Mutating a nanobody against a RelE/ParE family toxin

The target is a RelE/ParE family toxin from a type II toxin-antitoxin system of Phyllobacteriaceae. The site spans an N-terminal strand, a neighbouring strand and nearby helices.

Target sequence: MKLVFLASTKPDLEWFRTYYEKIFPEGAGAARRQYVKAIDNIVFNPYIGRQVGMEGLRKFPVRKTPFAIVYEVFDDRVEIIRIWDQRADPELLELHEEAAVLE

Starting nanobody: QVQLQESGGGLVQAGGSLRLSCAASGRTYVPYAMGWFRQAPGKEREFVAAINLLFGDTKYVDSVKGRFTISRDNSKNTVYLEMNSLKPEDTAVYYCGAVVQYVTYPVGPEDYDYWGQGTQVTVSS

Structure prediction before any mutation:
């Protein structure tokens, strides 16, 4: 299954990097391993994440971190939409239409 | 689509230094990794260095280890190749590549989805 990162992830990836470079550098190694595992799990089984909002939209946690991967499943690919810090205000997730609310 | 623009090539004496830049632009996708390849006349395109844009992991071909450094800026979409202790053997067209489809270890040219036009590096004796 192809997996790509949408431009919407750019600020999230910047925050993820800043968080583990400046805020919690001791956790960076573990976070990397868990992030890679999360991506690999989604590539292997795109439906592993919890369905949120509209059909095809899913959320999968990066274990032992505040982050979750928000993604959409298509026939030929998975699109990563957000790398979401779950401590942030849910309204700032800004998914298009009614899918912006994650629970 | 991702567009890549290399800059910083030129003519330099052996033992000198150059810094190459590659700016990625596009509205749809963010590259997962970026890398540098080089091609001398009559030779195949050779892997030089790559960097994972999120974690900063780097990989180098053995012939450049200790002399070349790949790095990224805070924007995550621009990478640099700092080339020190240049040798005439380093003379080539240097190409920047971007990995958009997730690949754990992108060292082969087939792993790269987008390429720049290349920048000439010439190292004189």
């Amino acid at each position: 299954m192809k997996l790509v990162f949408l431009a919407s992830t750019k600020p999230d990836l910047e925050w993820f990097r800043t968080y583990y470079e400046k805020i919690f550098p001791e956790g960076a190694g573990a976070a990397r391993r868990q992030y890679v595992k999360a991506i690999d799990n989604i590539v292997f089984n795109p439906y592993i994440g919890r369905q949120v909002g509209m059909e095809g939209l899913r959320k999968f946690p990066v274990r032992k971190t505040p982050f979750a991967i928000v993604y959409e499943v298509f026939d030929d690919r998975v699109e990563i939409i957000r790398i979401w810090d779950q401590r942030a205000d849910p309204e700032l997730l800004e998914l298009h239409e009614e899918a912006a609310v994650l629970e | 689509q991702v567009q890549l623009q290399e800059s910083g090539g030129g003519l330099v004496q052996a033992g000198g230094s150059l810094r190459l830049s590659c700016a990625a632009s596009g509205r749809t996708y963010v590259p997962y990794a970026m890398g540098w390849f080089r091609q001398a006349p009559g030779k195949e395109r050779e892997f030089v260095a790559a960097i994972n844009l999120l974690f900063g992991d780097t990989k180098y071909v053995d012939s450049v280890k200790g002399r070349f450094t790949i790095s990224r800026d805070n924007s995550k979409n621009t990478v640099y190749l700092e080339m020190n202790s240049l040798k005439p053997e380093d003379t080539a067209v240097y190409y920047c590549g971007a990995v958009v489809q997730y690949v754990t270890y992108p060292v082969g040219p087939e792993d790269y989805d987008y390429w720049g036009q290349g920048t000439q590096v010439t190292v004189s004796s």

Numbering runs sequentially along each chain, without an antibody scheme. All structures and binding outcomes here are computational estimates, and none has been measured.

Initially, the nanobody's CDR1 and CDR3 loops form backbone hydrogen bonds with the toxin's N-terminal segment, while CDR2 rests against the helices. Each mutant is made from, and compared with, the best design so far, called the parent. All mutations are in the nanobody.

1. What does p.Tyr32Gln + p.Asp57Gly + p.Tyr102Ser do? Result: Computed binding goes down. In CDR2, Gly57 forfeits the salt bridge to target Arg32. In CDR3, Ser102 loses tyrosine's hold on target Leu3, Ile39 and Asp40. Those losses probably outweigh gains such as CDR1 Gln32 settling against target Phe5.

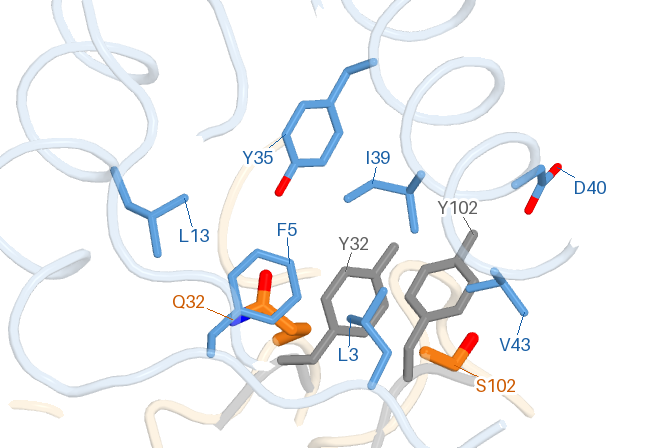
p.Tyr102Ser and p.Tyr32Gln near target Leu3, Phe5, Ile39 and Asp40, with old side chains gray, new ones orange and target residues blue. Throughout, dashed lines are the polar contacts of just the one model drawn; only those that persist from model to model count as bonds in the text.

2. How does p.Val30Ile + p.Tyr105Asn fare? Result: Computed binding goes up, and this mutant becomes the parent. CDR1 Ile30 keeps the backbone hydrogen bond to target Phe5, while its longer side chain reaches beyond target Ala7 to Phe5 and Lys10. Nanobody Tyr29 gains a hydrogen bond to target Glu79. Position 105 has no lasting contact either way, so isoleucine is the likelier contributor.

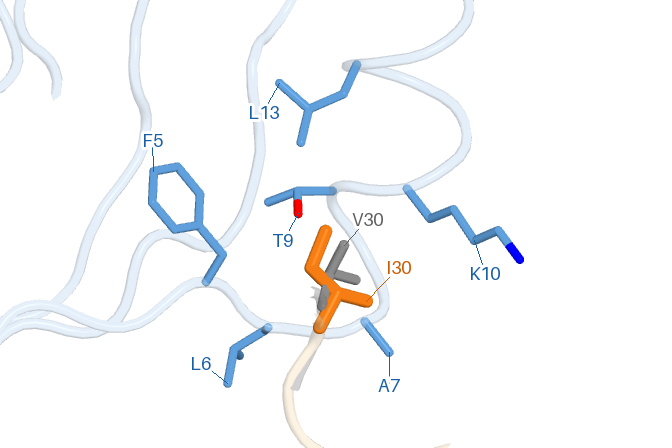
p.Val30Ile beside target Phe5, Ala7 and Lys10.

3. What follows from p.Ile30Trp + p.Gln101Glu? Result: The model finds this mutant less likely to bind. Trp30 keeps the backbone bond but loses packing with target Phe5 and Ala7, suggesting a poor fit for its bulky ring. CDR3 Glu101 touches target Lys2 without forming a salt bridge. Nanobody Tyr29 and Tyr102 also lose their hydrogen bonds to target Glu79 and Asp40.

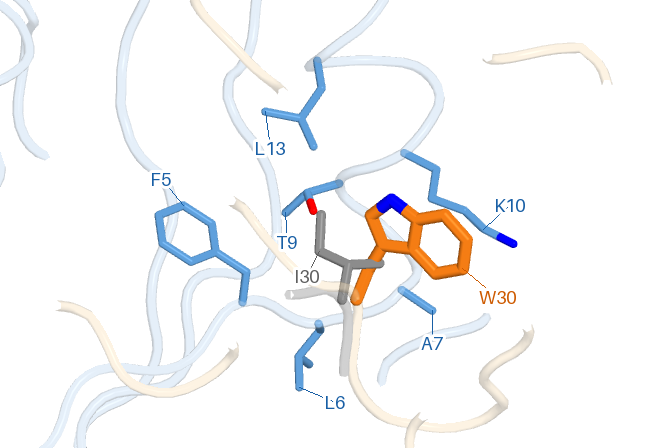
p.Ile30Trp beside target Phe5, Ala7 and Lys10.

4. What about p.Tyr32Leu + p.Gln101His? Result: Computed binding rises, and both mutations carry forward in a new parent. Leu32 lies against target Phe5 and His101 against target Lys2, just as their predecessors do. Leucine is a plausible partner for a nonpolar ring, but the unchanged contacts do not explain the gain.

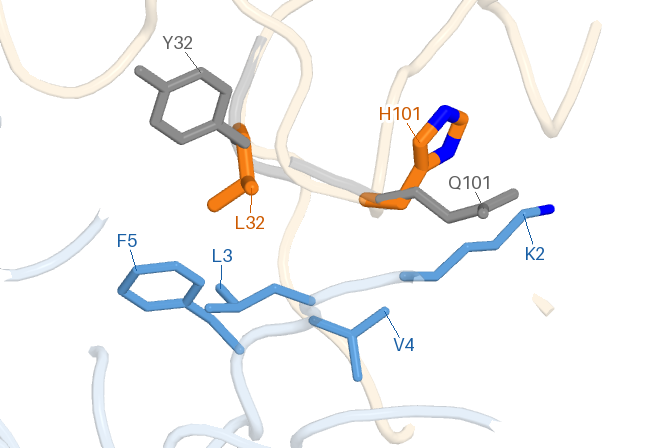
p.Gln101His and p.Tyr32Leu along target Lys2 to Phe5.

5. How does p.Leu32Met + p.Leu54Phe + p.Asp57Glu compare? Result: Computed binding falls sharply. Met32 still meets target Phe5, CDR2 Phe54 adds that residue to leucine's partners, target Leu13 and Tyr35, and Glu57 keeps the salt bridge to target Arg32. No lost contact accounts for the drop.

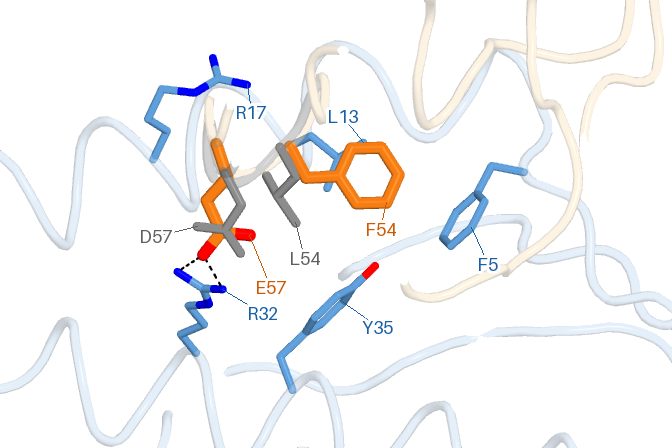
p.Leu54Phe and p.Asp57Glu among target Phe5, Leu13, Arg32 and Tyr35.

6. What happens with p.Tyr29His + p.Ile30Val + p.Tyr102Phe? Result: This mutant is far less likely to bind, by the model. CDR1 His29 loses target Leu6 and the hydrogen bonds to target Arg77 and Glu79. Val30 gives up side-chain contact with target Phe5. Phe102, lacking a hydroxyl, drops the bond to target Asp40, along with packing against target Leu3 and Val43. Any of these could contribute.

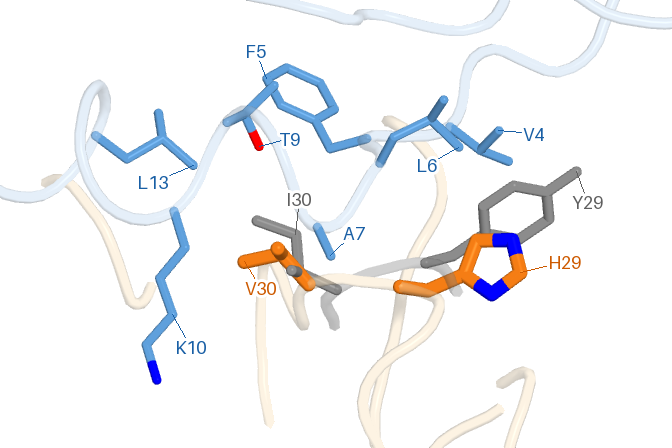
p.Ile30Val and p.Tyr29His near target Val4, Phe5, Leu6 and Ala7.

7. Does p.Asn52Asp + p.Val100Thr + p.His101Gln make a difference? Result: Computed binding stays about level, and the parent is kept. CDR2 position 52 remains without a lasting contact, CDR3 Thr100 only grazes the target strand as valine does, and Gln101 preserves the contact with target Lys2. These positions seem to tolerate modest changes.

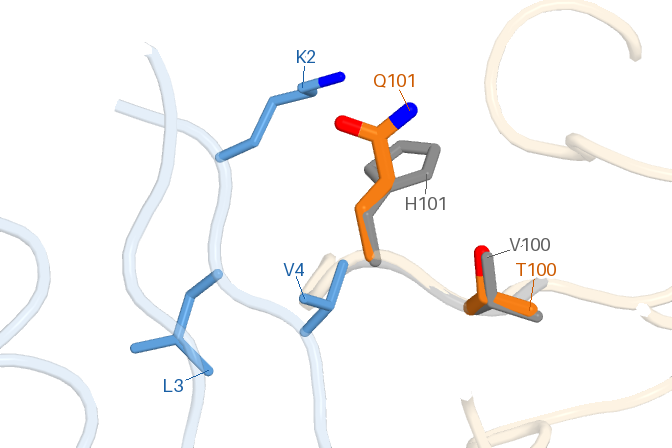
p.His101Gln and p.Val100Thr beside target Lys2, Leu3 and Val4.

8. What does p.Leu54Ser + p.Tyr102Lys bring? Result: Computed binding goes down steeply. Small, polar Ser54 loses the hydrophobic contacts with target Leu13 and Tyr35. Lys102 trades the hydrogen bond to target Asp40 for a salt bridge and loses target Val43. The new charge pair apparently cannot offset the missing packing.

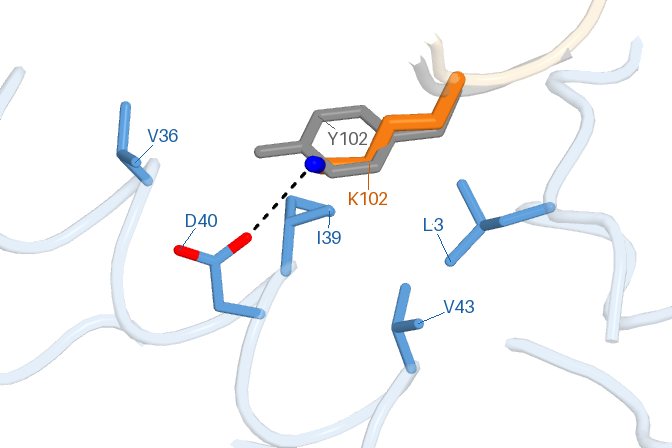
p.Tyr102Lys near target Leu3, Ile39, Asp40 and Val43.

9. How does the model judge p.Tyr29His + p.Tyr102Met? Result: The mutant is predicted to be much less likely to bind. His29 again retains only target Val4, perhaps being too short to reach target Arg77 and Glu79. Met102 holds target Leu3 and Ile39 but loses Val43 and cannot replace the bond to Asp40.

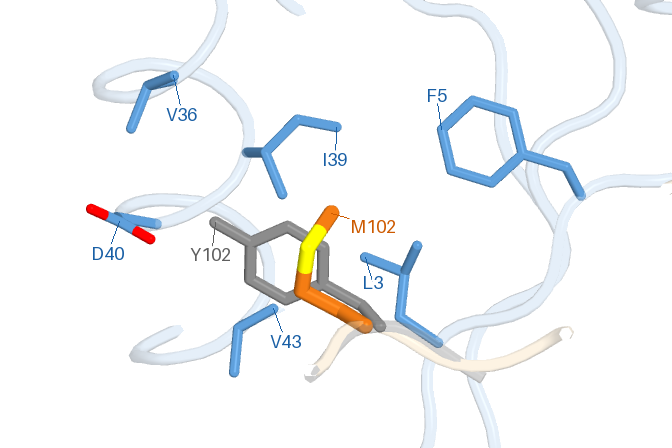
p.Tyr102Met near target Leu3, Ile39, Asp40 and Val43.

10. What is the effect of p.Tyr29Phe + p.Leu53Ile? Result: Computed binding drops. Phe29 keeps the ring contacts with target Val4 and Leu6 but cannot hydrogen-bond to target Arg77 or Glu79. CDR2 position 53 loses only a glancing contact with target Arg17, so the missing hydroxyl is the more probable cause.

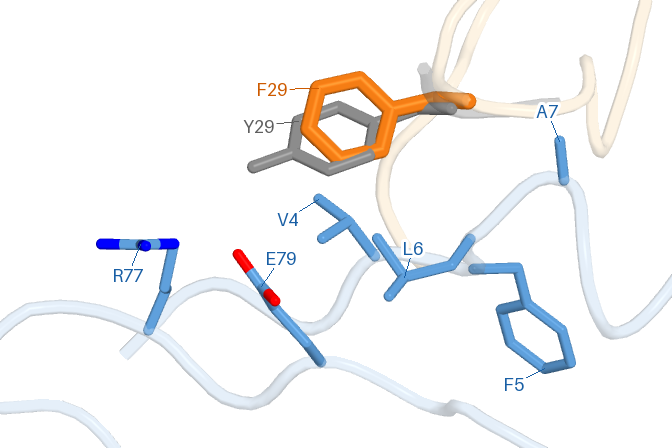
p.Tyr29Phe among target Val4, Leu6, Arg77 and Glu79.

11. Where does p.Leu54Phe + p.Tyr102Ser lead? Result: Binding becomes less likely, by the model. Phe54 adds target Phe16 and Arg17 to its helical contacts. Ser102, however, keeps only target Leu3, losing Ile39, Val43 and Asp40. The shortened side chain may cost more than the added ring supplies.

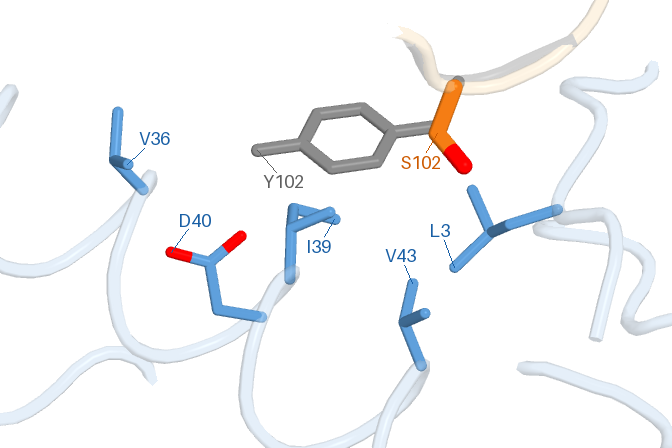
p.Tyr102Ser near target Leu3, Ile39, Asp40 and Val43.

12. What comes of p.Ile30Ala + p.His101Gly? Result: There is a large fall in computed binding. Ala30 keeps its backbone bond, but its methyl group meets target Lys10 instead of Phe5 and Ala7. Gly101 loses target Lys2 and may loosen CDR3. Nanobody Tyr29 also loses its bond to target Glu79.

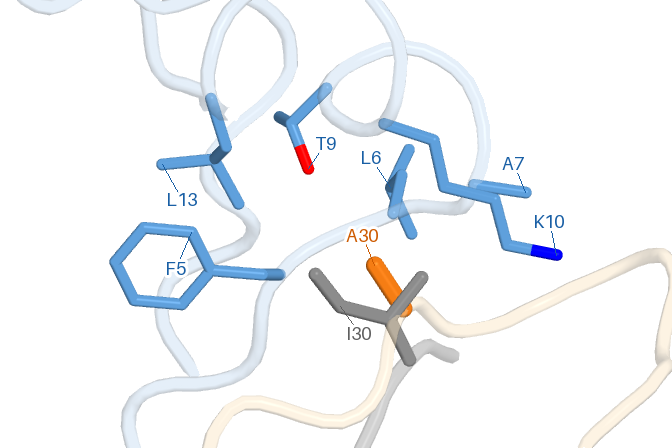
p.Ile30Ala beside target Phe5, Ala7 and Lys10.

13. How does p.Arg27Ser + p.Asn52Asp + p.Leu54Phe perform? Result: Computed binding goes up, making this the parent. Phe54 spreads across target Leu13, Phe16, Arg17 and Tyr35 and gains a backbone hydrogen bond to Arg17. CDR1 position 27 still just brushes target Ala7, and Asp52 makes no lasting contact. The broader packing plausibly helps, but Phe54 also appears in mutants 5 and 11, so its companions matter. Added negative charge could also suit this arginine-bearing surface.

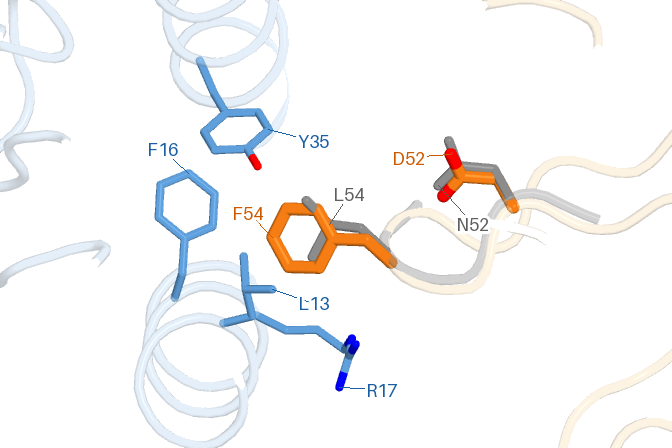
p.Leu54Phe and p.Asn52Asp near target Leu13, Phe16, Arg17 and Tyr35.

14. What does the model make of p.Tyr29Trp + p.Phe55Asp? Result: Computed binding declines steeply. Trp29 touches target Val4 and Arg77 but loses Leu6 and the hydrogen bonds to Arg77 and Glu79. CDR2 Asp55 loses target Tyr35 and Val36, staying against target Arg32 without a salt bridge. A carboxylate probably suits that largely nonpolar patch poorly.

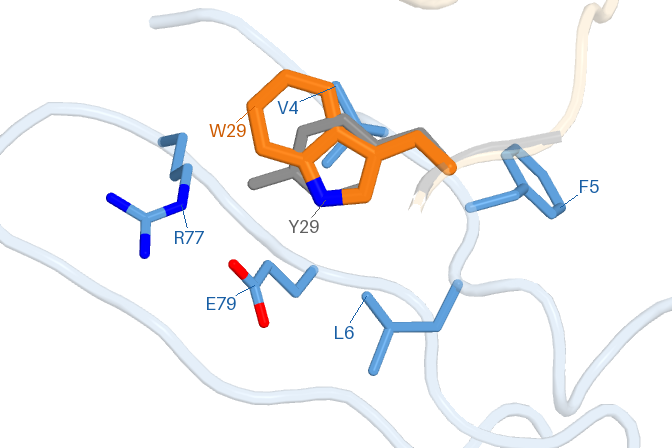
p.Tyr29Trp among target Val4, Leu6, Arg77 and Glu79.

15. What changes with p.Thr28Gln + p.Tyr102His? Result: Computed binding is roughly unchanged, so the parent stays. CDR1 Gln28 keeps the bond to target Ala7, which uses only backbone atoms. His102 retains target Leu3 and Ile39 while losing Val43 and Asp40, so the latter contacts seem dispensable here. Met102 keeps the same contacts in mutant 9, which hints that His29 drives that decline.

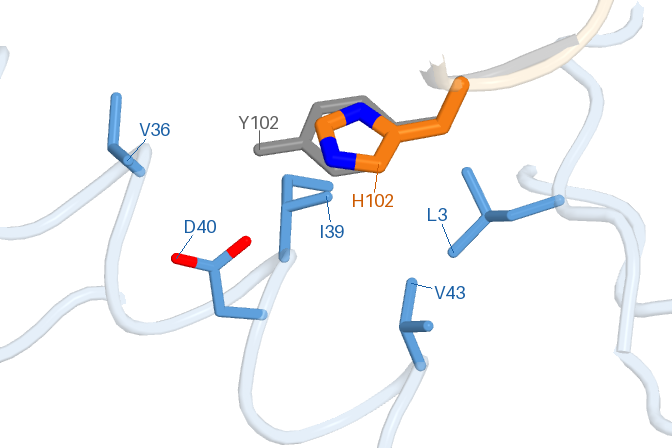
p.Tyr102His near target Leu3, Ile39, Asp40 and Val43.

16. How does p.Ser27Arg + p.Phe54Pro turn out? Result: The model rates this mutant less likely to bind. Pro54 preserves the backbone bond to target Arg17 but loses all of phenylalanine's packing against the helices. That seems the likelier cause, since the restored Arg27, like serine, only skims target Ala7.

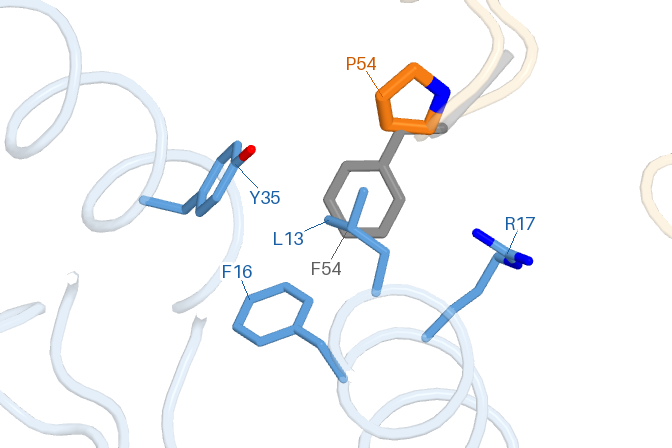
p.Phe54Pro near target Leu13, Phe16, Arg17 and Tyr35.

17. What does p.Leu53Phe + p.Phe54Leu do? Result: Computed binding goes down. Phe53 gains contact with target Lys10 and Leu13, but Leu54 gives up target Phe16 and Arg17, and nanobody framework Asn77 loses its hydrogen bond to target Lys10. The ring appears better placed at 54 than at 53.

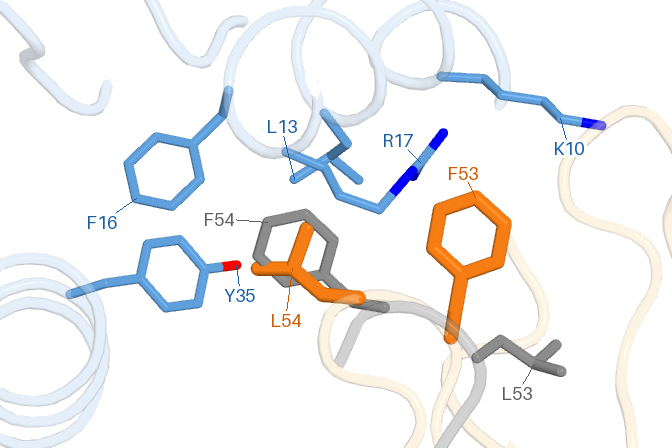
p.Phe54Leu and p.Leu53Phe among target Lys10, Leu13, Phe16, Arg17 and Tyr35.

The best design overall is mutant 13, which carries p.Arg27Ser + p.Val30Ile + p.Tyr32Leu + p.Asn52Asp + p.Leu54Phe + p.Gln101His + p.Tyr105Asn. By the model, it is far more likely to bind than the starting nanobody, and its interface is predicted with confidence.

Final sequence: QVQLQESGGGLVQAGGSLRLSCAASGSTYIPLAMGWFRQAPGKEREFVAAIDLFFGDTKYVDSVKGRFTISRDNSKNTVYLEMNSLKPEDTAVYYCGAVVHYVTNPVGPEDYDYWGQGTQVTVSS

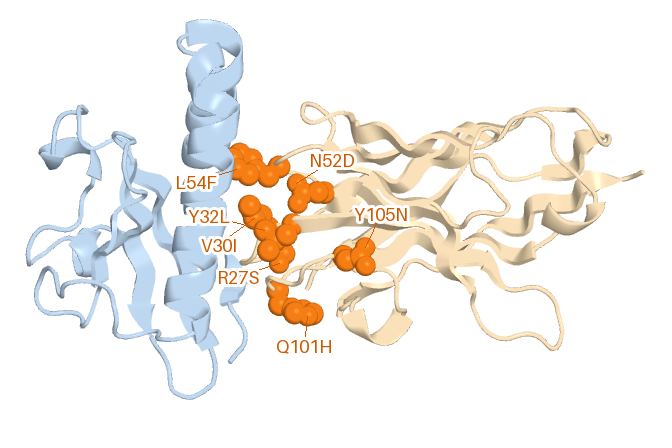
The final complex, with the target pale blue, the nanobody pale orange and side chains that differ from the start as orange spheres.

Against this toxin, the predictions favor backbone hydrogen bonds from nanobody positions 28, 30 and 102 to target Ala7, Phe5 and Leu3, supported by well-fitted side chains. In CDR1, they favor Tyr29, whose ring covers target Val4 and Leu6 while its hydroxyl can reach Arg77 and Glu79, with medium-sized hydrophobic Ile30 and Leu32 against target Phe5. In CDR2, they favor aromatic Phe54 and Phe55 on the helices and Asp57 opposite target Arg32. In CDR3, they favor histidine or glutamine at 101 beside target Lys2, and tyrosine, or possibly histidine, at 102 against target Leu3 and Ile39.

Because the mutations come in combinations, individual effects remain inferences. Still, the predictions argue against replacing Tyr29, making position 30 tiny or very bulky, putting glycine at 57 or 101, shrinking 54 or 102 to serine, and exchanging nonpolar packing for proline at 54 or a charge at 55.